# An antibody Fv against a dinitrogenase iron-molybdenum cofactor biosynthesis domain-containing protein

The binder covered a surface of this bacterial target made up of a strand, neighbouring loops and a helix bearing two glutamates.

Target sequence: MRIAFTSTGKSWDSIIDSRFGRTEYIVIFDEETKTLELVDNSAVKNEAHGAGTATAQKMYEVKPDVLITGNGPGETAATALKNLNMKIYVDAHNLTLEQAYESYRNGALKEI

Starting Fv: VH: EVQLVESGGGLVQPGGSLRLSCAASEFDLSLYKMSWVRQAPGKGLEWVSVIKADGKTYYADSVKGRFTISRDSSKNTLYLQMNSLRAEDTAVYYCARTGLYGIFDYWGQGTLVTVSS VL: DIQMTQPPSPLFASVGDRVTITCRASQSISDYLAWYQQKPGKAPKLLIYKASRLESGVPSRFSGSGSETEFTLTISSLQPDDFATYYCQQAYDYPWTFGQGTKVEIK

Computed backbone of the complex, before any changes:
């Protein structure tokens, strides 16, 4: 499984970024290889509108199996993500990436 | 495949200095906590130091003020600068990737440091 | 500092035996406990993390249990490949610490 996090930083100690569309980083954990990959999403700060759609496009490029985030995608971004075979878990507010991953594994995060 | 290769071990006199290197491949070490763990001949494992992805460092009490952990992200390499070496620092030094939950999921083969007159 | 205590070495056993190694923490570490196997001349190998979770590629005869201060590594039926030294390690607080190790030797 490849698990994506919206993140304020680049590793396990970083805090989940509650914003899907405006997240600066997307961190990808590959459970099979146990590797982290960093996706720089900082260009989204240049988007006056449509940040969520731009971030959704990054998800199409990366194609994770799971997304873990705080607020979750807005209506437009959620529609744009509809064709990905990707499960979305929300409400990971104020968690480190490690804590969010643990909550996901324990079935404690809300799926949308 | 993840690989960690230590180098720079050798014989050094007490009070001397030595710099260990650990070359990482197949992952970006700047995204991980990276640790040094040592093992004196015939003895158990002792955690020495860690550098976190944000650059913050921690040390075992036995090495504080004498050892400095660092990294060079452009070379994907971890370092341990060891100063004021003592006989009790004699050990095999392992480079270890510190994974989720503070585990050491990948280890190098180790490099031997001998501190002797 | 959190001290980790393991039983004295060596622990003698025969192939097929059920082997149990305990590890005691000097204070609660929740379940931030890992087990490693080490053979002579080799680096340690992770077996168990979060007290009870089996690392990928580790044989199912290995299991871990416990929480807080008392932890157990169990080998359900000892195999020839399992004669080695076993270390527990806490990752709850710095400095991270290991137990002194328990060597499993042939009886």
């Amino acid at each position: 499984m490849r698990i994506a996090f919206t993140s304020t930083g680049k590793s396990w100690d970083s805090i989940i970024d509650s914003r899907f569309g405006r997240t600066e980083y997307i961190v990808i954990f590959d459970e099979e290889t146990k590797t982290l990959e960093l996706v720089d999403n900082s260009a989204v700060k240049n988007e006056a509108h449509g940040a969520g759609t731009a971030t959704a496009q990054k998800m199409y490029e990366v194609k994770p199996d799971v997304l873990i985030t705080g607020n979750g995608p807005g209506e437009t971004a959620a529609t744009a993500l509809k064709n990905l075979n990707m499960k979305i878990y929300v409400d990971a507010h104020n968690l480190t990436l490690e804590q969010a991953y643990e909550s996901y594994r324990n079935g404690a995060l809300k799926e949308i | 495949e993840v690989q960690l290769v230590e180098s720079g071990g050798g014989l050094v006199q007490p009070g001397g200095s030595l710099r260990l290197s650990c070359a990482a491949s197949e992952f970006d070490l700047s995204l991980y906590k990276m640790s040094w763990v040592r093992q004196a001949p015939g003895k158990g494992l002792e955690w020495v130091s860690v550098i976190k992805a944000d650059g913050k460092t921690y040390y075992a009490d036995s090495v504080k003020g004498r050892f400095t952990i660092s990294r060079d992200s452009s070379k994907n390499t971890l370092y341990l600068q060891m100063n004021s070496l003592r006989a009790e620092d004699t050990a095999v030094y392992y480079c270890a990737r510190t994974g989720l939950y503070g585990i050491f999921d990948y280890w190098g083969q180790g490099t031997l440091v001998t501190v002797s007159s | 500092d959190i001290q980790m205590t393991q039983p004295p070495s060596p622990l003698f056993a025969s192939v097929g035996d059920r082997v149990t190694i305990t590890c005691r923490a000097s204070q609660s570490i929740s379940d931030y406990l890992a087990w490693y196997q080490q053979k002579p001349g080799k680096a340690p190998k992770l077996l168990i993390y979060k007290a009870s979770r089996l690392e990928s590629g580790v044989p199912s005869r290995f299991s871990g249990s416990g929480s807080e201060t008392e932890f157990t590594l169990t080998i359900s039926s000892l195999q020839p490949d399992d004669f080695a030294t076993y270390y527990c390690q806490q990752a709850y607080d710095y400095p991270w610490t290991f137990g002194q190790g328990t060597k499993v030797e042939i009886k």

All structures were computed, and every verdict on binding was a prediction from a modelled interface rather than a measurement. Binder residues are marked VH or VL and numbered sequentially along each chain, not by an antibody scheme. Each mutant was made from the incumbent, the best design so far, and compared with it.

## CDR-H3 and the helix

The first mutant put glutamine in place of VH Leu100 and phenylalanine in place of VH Tyr101. The leucine had rested against target Trp12, Glu98 and Tyr101, while the tyrosine touched and hydrogen-bonded target Glu98 and Glu102. By the model, this mutant was far less likely to bind. It could not be placed reliably, leaving no contacts to interpret.

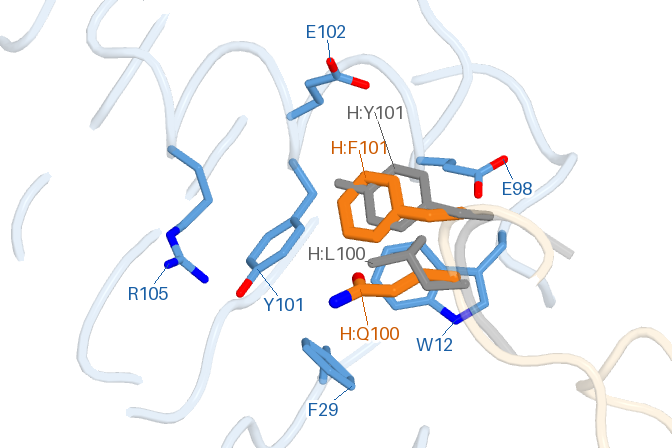
Glutamine in place of VH Leu100 and phenylalanine in place of VH Tyr101, old side chains gray and new orange, with target Trp12, Glu98 and Glu102 in blue. The close-ups each come from a single predicted structure, whose polar contacts are dashed; only those that persist from model to model count as bonds in the text.

Phenylalanine in place of VH Tyr101 was next paired with tyrosine in place of VL Arg53, which had formed a salt bridge with target Glu102 near the like-charged target Arg105. Predicted binding again became far less likely. Without a dependable structure, neither substitution could be singled out.

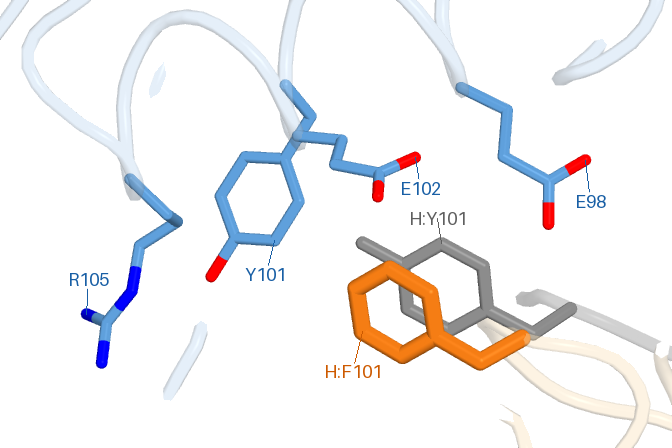
Phenylalanine in place of VH Tyr101, beside target Glu98, Glu102 and Arg105.

## The strand and helix together

The third mutant had histidine in place of VH Tyr32, asparagine in place of VL Arg53 and aspartate in place of VL Glu55. The tyrosine had lain against target Thr35 and Leu36, while the charged residues paired with target Glu102 and Lys34 respectively. The model rated it more likely to bind, and it became the incumbent. Histidine preserved a hydrogen bond to the target Leu36 backbone, aspartate kept the salt bridge, and asparagine made no lasting contact. VH Arg97 gained hydrogen bonds to target Thr33 and Thr35, perhaps offsetting losses elsewhere, including the bridge from VH Lys33 to target Asp13.

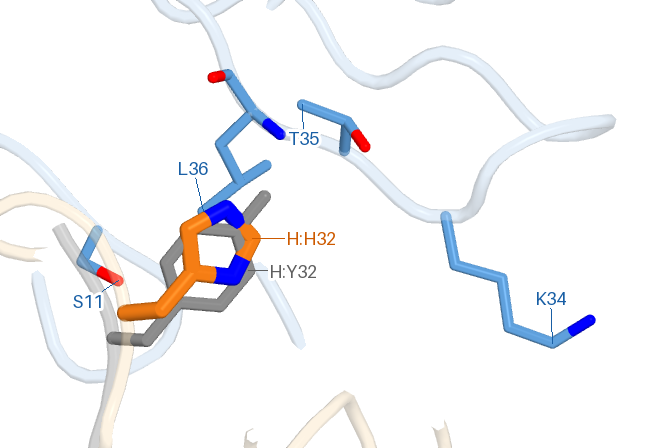
Histidine in place of VH Tyr32, beside target Thr35 and Leu36.

Glutamine in place of VH Leu100 and phenylalanine in place of VH Tyr101 were then retried. Here the leucine still touched target Trp12, Glu98 and Tyr101, and the tyrosine only target Glu98. Binding was less likely, by the model. Phenylalanine reached both helix glutamates, but glutamine lost target Glu98, and its polar amide probably suited the remaining aromatic neighbours poorly.

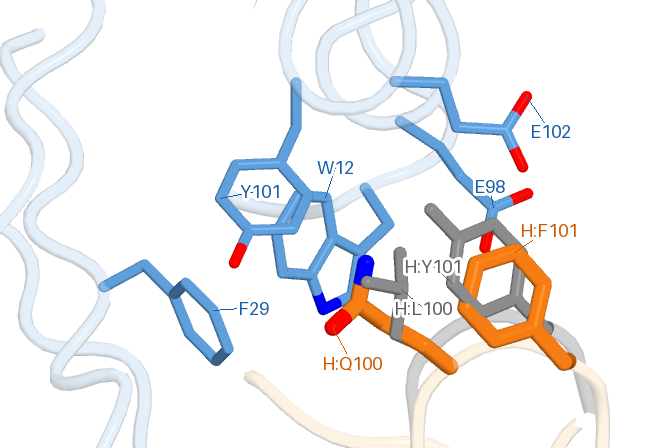
Glutamine in place of VH Leu100 and phenylalanine in place of VH Tyr101, near target Trp12, Glu98 and Tyr101.

## The rim of the interface

Alanine went in place of VH Ile103, which had no stable target contact, and glutamate in place of VH Tyr106, which grazed target Thr33. This pair made binding more likely in the model and was carried forward. Neither new residue engaged the target, so any effect was presumably indirect. VH Phe27 now met target Thr35, VH Lys33 regained its salt bridge, and VH Arg97 traded some hydrogen bonding for packing against target Lys34.

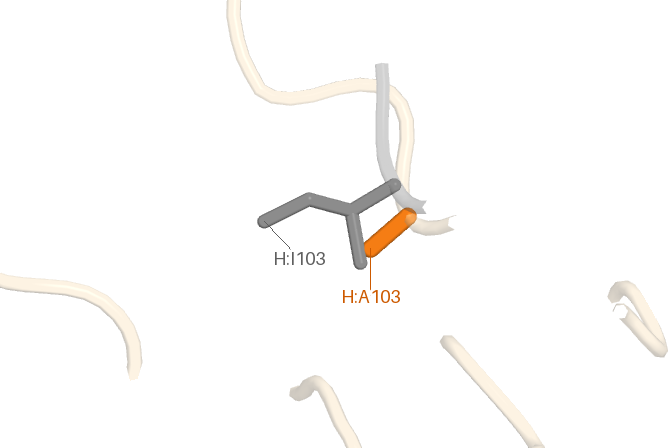
Alanine in place of VH Ile103, with no target residue close enough to draw.

Next came arginine in place of VH Lys33, the partner of target Asp13, and glycine in place of VL Ser56, which brushed target Lys34. The model found this mutant about as likely to bind, and the incumbent stayed. Glycine made no steady contact, and arginine paired with target Glu98 instead, plausibly an even exchange of salt bridges.

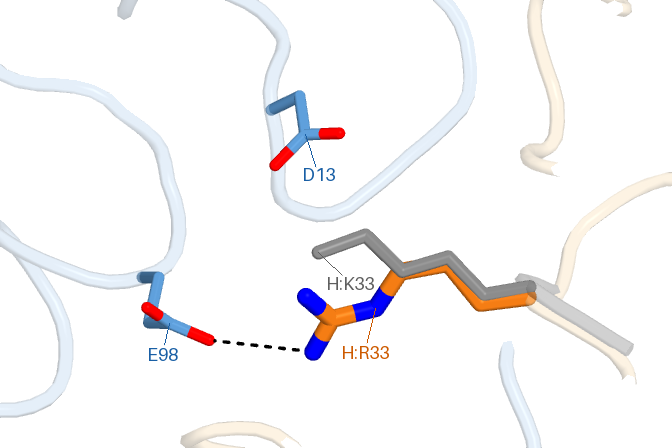
Arginine in place of VH Lys33, with target Asp13 and Glu98.

Methionine in place of VH Leu31 accompanied tyrosine in place of VH Asp105. The leucine had covered target Leu36, Glu37 and Leu38, and the aspartate had touched target Lys34. The computed result was a design far less likely to bind. No reliable complex emerged, so the cause remained unresolved.

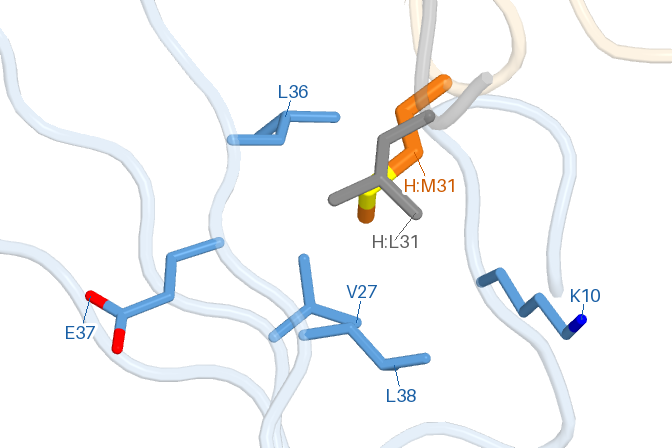
Methionine in place of VH Leu31, near target Leu36, Glu37 and Leu38.

## The aromatic patch and its neighbours

Another mutant carried isoleucine in place of VH Leu100, which by now touched target Trp12, Phe29, Glu98 and Tyr101, and glutamate in place of VL Asp55, the partner of target Lys34. It was less likely to bind, by the model. The salt bridge survived, while isoleucine lost target Phe29. Branching nearer the backbone may have spoiled the fit, although the longer acid could also have contributed.

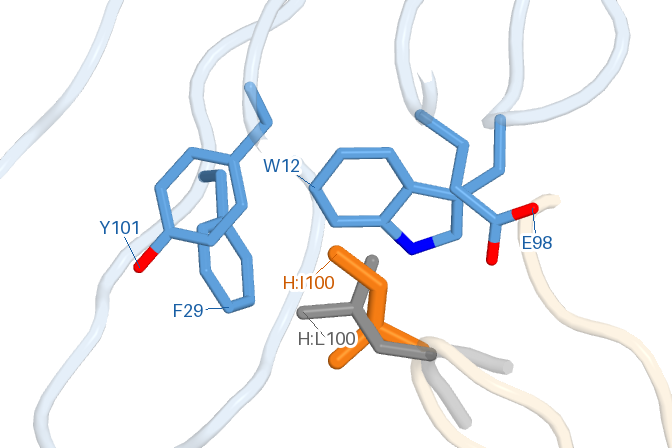
Isoleucine in place of VH Leu100, among target Trp12, Phe29 and Tyr101.

Lysine was then put in place of both VH Leu100, on that aromatic patch, and VH Tyr101, which lay against target Glu98 and Glu102. The model judged binding far less likely. VH Lys100 touched only target Trp12 and Tyr101, and VH Lys101 kept just a backbone hydrogen bond. Neither formed a salt bridge, suggesting that packing had been surrendered for little electrostatic return.

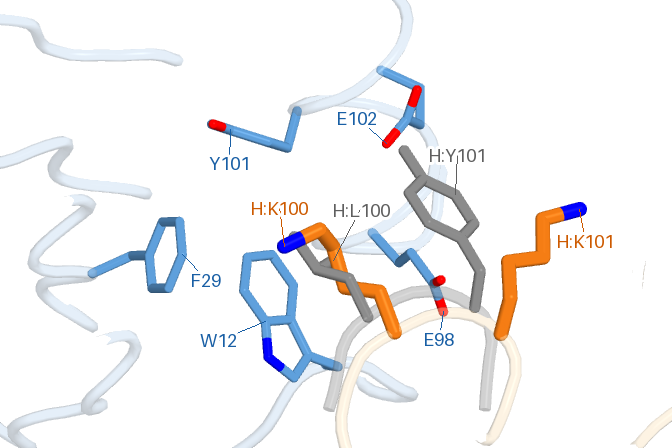
Lysines in place of VH Leu100 and VH Tyr101, near target Trp12, Glu98 and Glu102.

## Rings against the strand and helix

Tyrosine returned in place of VH His32, which had touched target Thr35 and Leu36, together with phenylalanine in place of VH Tyr101 on the helix glutamates. More likely to bind by the model, this mutant became the incumbent. VH Tyr32 kept the hydrogen bond to the target Leu36 backbone, and VH Phe101 extended its packing to target Gln99, although VH Leu100 lost target Phe29. Broader helix coverage may have helped. The earlier setbacks involving this phenylalanine may therefore have reflected its companion substitutions or the surrounding sequence.

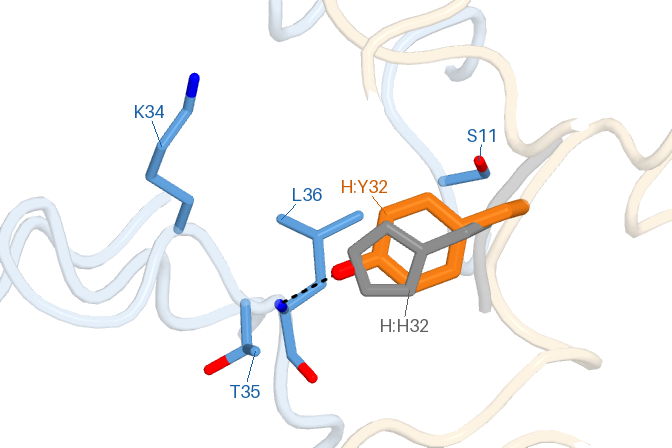
Tyrosine in place of VH His32, beside target Thr35 and Leu36.

The following mutant had tyrosine in place of both VH Phe101, which covered target Glu98, Gln99 and Glu102, and VL Lys50, which formed a salt bridge with target Glu102. Its predicted likelihood of binding fell steeply. VH Tyr101 missed target Gln99, and VL Tyr50 touched the glutamate without pairing charges. Since earlier incumbents had accommodated VH Tyr101, the lost bridge seemed the likelier main cause.

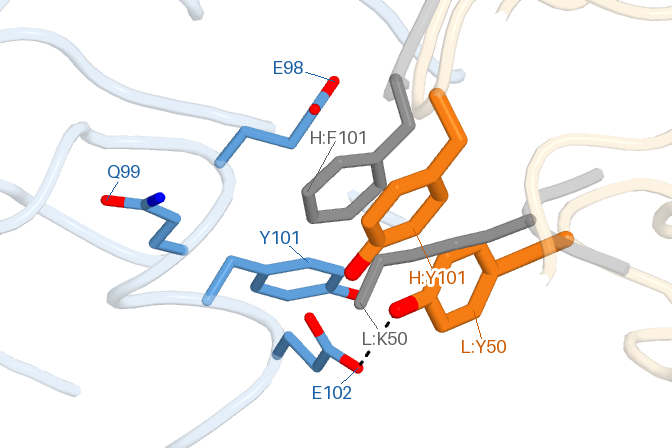
Tyrosines in place of VH Phe101 and VL Lys50, near target Gln99 and Glu102.

Phenylalanine went in place of both VH Tyr32, hydrogen-bonded to target Leu36, and VH Leu100, on the aromatic patch, with leucine in place of VL Ser56, which skimmed target Lys34. The model considered this combination less likely to bind. VL Leu56 settled against that lysine, and VH Phe100 gained target Phe29 but lost target Glu98. VH Phe32 still lay on the strand but had no hydroxyl to bond with its backbone, a plausible cost.

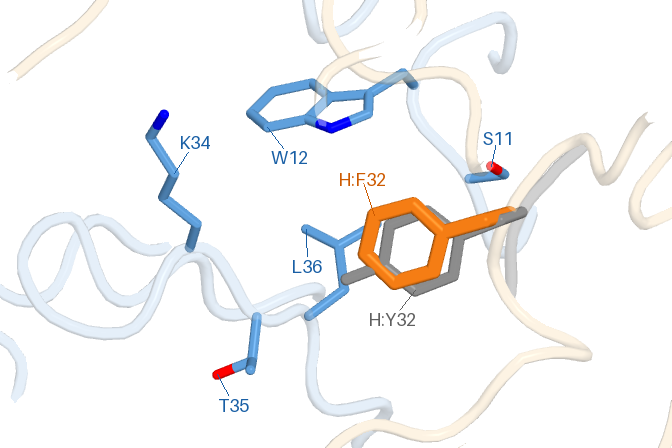
Phenylalanine in place of VH Tyr32, beside target Thr35 and Leu36.

## CDR-H1 and CDR-H3 across the site

Glutamine in place of VH Lys33, which paired with target Asp13, was combined with serine in place of VH Phe101, which spanned the helix. Binding became far less likely, by the model. Glutamine scarcely reached the aspartate, and serine hydrogen-bonded target Glu98 without replacing the ring's packing. VH Leu100 and VL Lys50 also lost helix contacts, so the ring may have supported its neighbours.

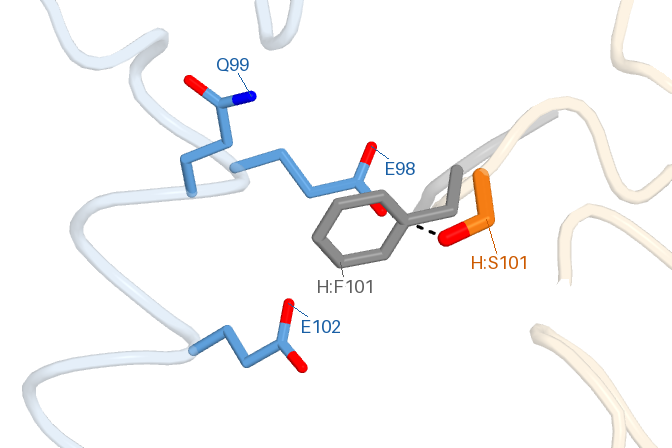
Serine in place of VH Phe101, beside target Glu98, Gln99 and Glu102.

Histidine was tried again in place of VH Tyr32, on target Leu36, now with isoleucine in place of VH Met34, which had no persistent target contact. The mutant came out less likely to bind in the model. Histidine retained the backbone hydrogen bond, and although VH Lys33 lost packing against target Asp13, other contacts appeared along the strand. The contacts offered no clear explanation.

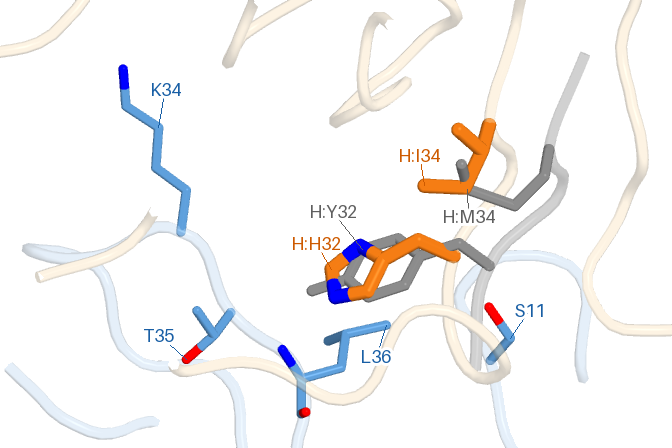
Histidine in place of VH Tyr32 and isoleucine in place of VH Met34, with target Thr35 and Leu36.

Arginine in place of VH Lys33, the partner of target Asp13, came next with alanine in place of VH Phe101 on the helix. By the model, the pair left the Fv much less likely to bind. Arginine only grazed target Glu98, and alanine held nothing but its backbone hydrogen bond. Because this arginine had been tolerated earlier, removal of the ring was the stronger suspect.

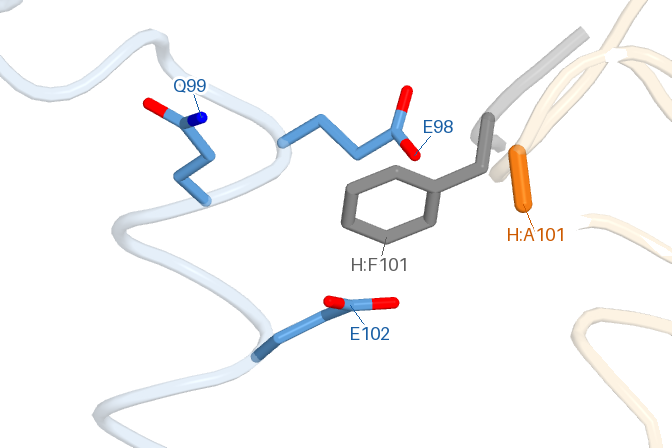
Alanine in place of VH Phe101, beside target Glu98, Gln99 and Glu102.

A further mutant put phenylalanine in place of VH Leu100, against target Trp12, Glu98 and Tyr101, and arginine in place of VH Phe101, across the helix glutamates. The prediction was that it was far less likely to bind. Phenylalanine added target Phe29 and arginine formed salt bridges with both glutamates, but the former ring's packing disappeared, as did the bridge from VH Lys33 to target Asp13. Surface ion pairs must compete with water, and these may not have repaid the losses.

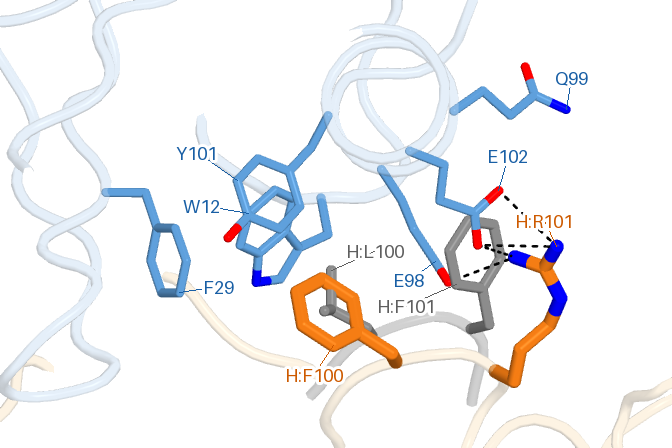
Phenylalanine in place of VH Leu100 and arginine in place of VH Phe101, near target Phe29, Glu98 and Glu102.

Isoleucine in place of VH Leu31, which touched target Lys10 and Leu36 through Leu38, was joined by glycine in place of VH Tyr32, on target Leu36. Modelled binding was far less likely. Isoleucine kept only the two leucines and lost the backbone hydrogen bond to target Ser11, while glycine made only glancing contacts. Both changes probably loosened the hold of CDR-H1.

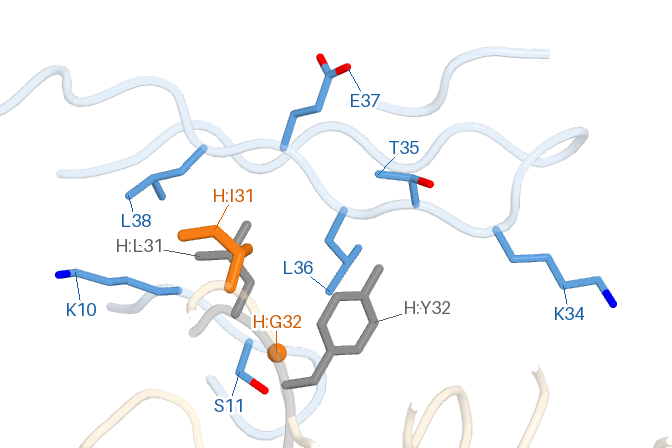
Isoleucine in place of VH Leu31 and glycine in place of VH Tyr32, near target Ser11, Leu36 and Leu38.

## The whole interface

The best design was the tenth mutant, far more likely to bind than the starting Fv by the model, with a confidently predicted interface. It carried phenylalanine in place of VH Tyr101, alanine in place of VH Ile103, glutamate in place of VH Tyr106, asparagine in place of VL Arg53 and aspartate in place of VL Glu55.

Final Fv: VH: EVQLVESGGGLVQPGGSLRLSCAASEFDLSLYKMSWVRQAPGKGLEWVSVIKADGKTYYADSVKGRFTISRDSSKNTLYLQMNSLRAEDTAVYYCARTGLFGAFDEWGQGTLVTVSS VL: DIQMTQPPSPLFASVGDRVTITCRASQSISDYLAWYQQKPGKAPKLLIYKASNLDSGVPSRFSGSGSETEFTLTISSLQPDDFATYYCQQAYDYPWTFGQGTKVEIK

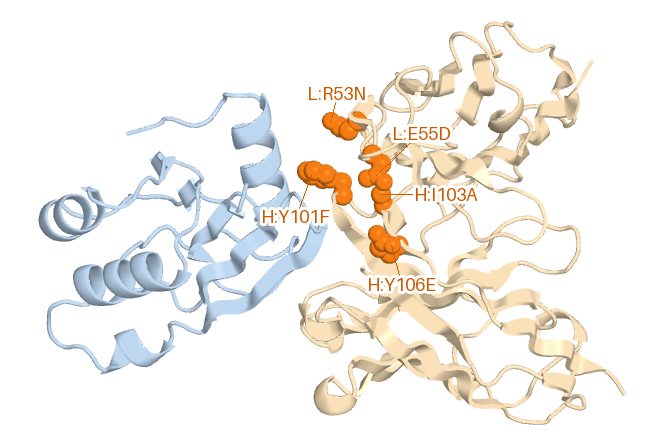
The final complex, target pale blue and binder pale orange, with side chains that differ from the start as orange spheres.

Substitutions always came in groups, so preferences at single positions remained inferences. Along the target strand, the predictions favored leucine at VH 31 and a hydrogen-bonding ring, preferably tyrosine, at VH 32. They favored leucine at VH 100 against target Trp12 and Tyr101, and an aromatic ring, preferably phenylalanine, at VH 101 across the helix. Around this core they favored complementary charges: VH Lys33 and VH Lys52 for target Asp13, VL Lys50 for target Glu102, and VL Asp55 for target Lys34, whose backbone also bonded to VH Arg97.

The predictions disfavored designs with polar or differently shaped residues at VH 100, replacements for VH Leu31, or no hydrogen-bonding side chain at VH 32. Despite its acidity, the helix was best served in the model by a ring at VH 101, and small or positively charged side chains were the ones to avoid there.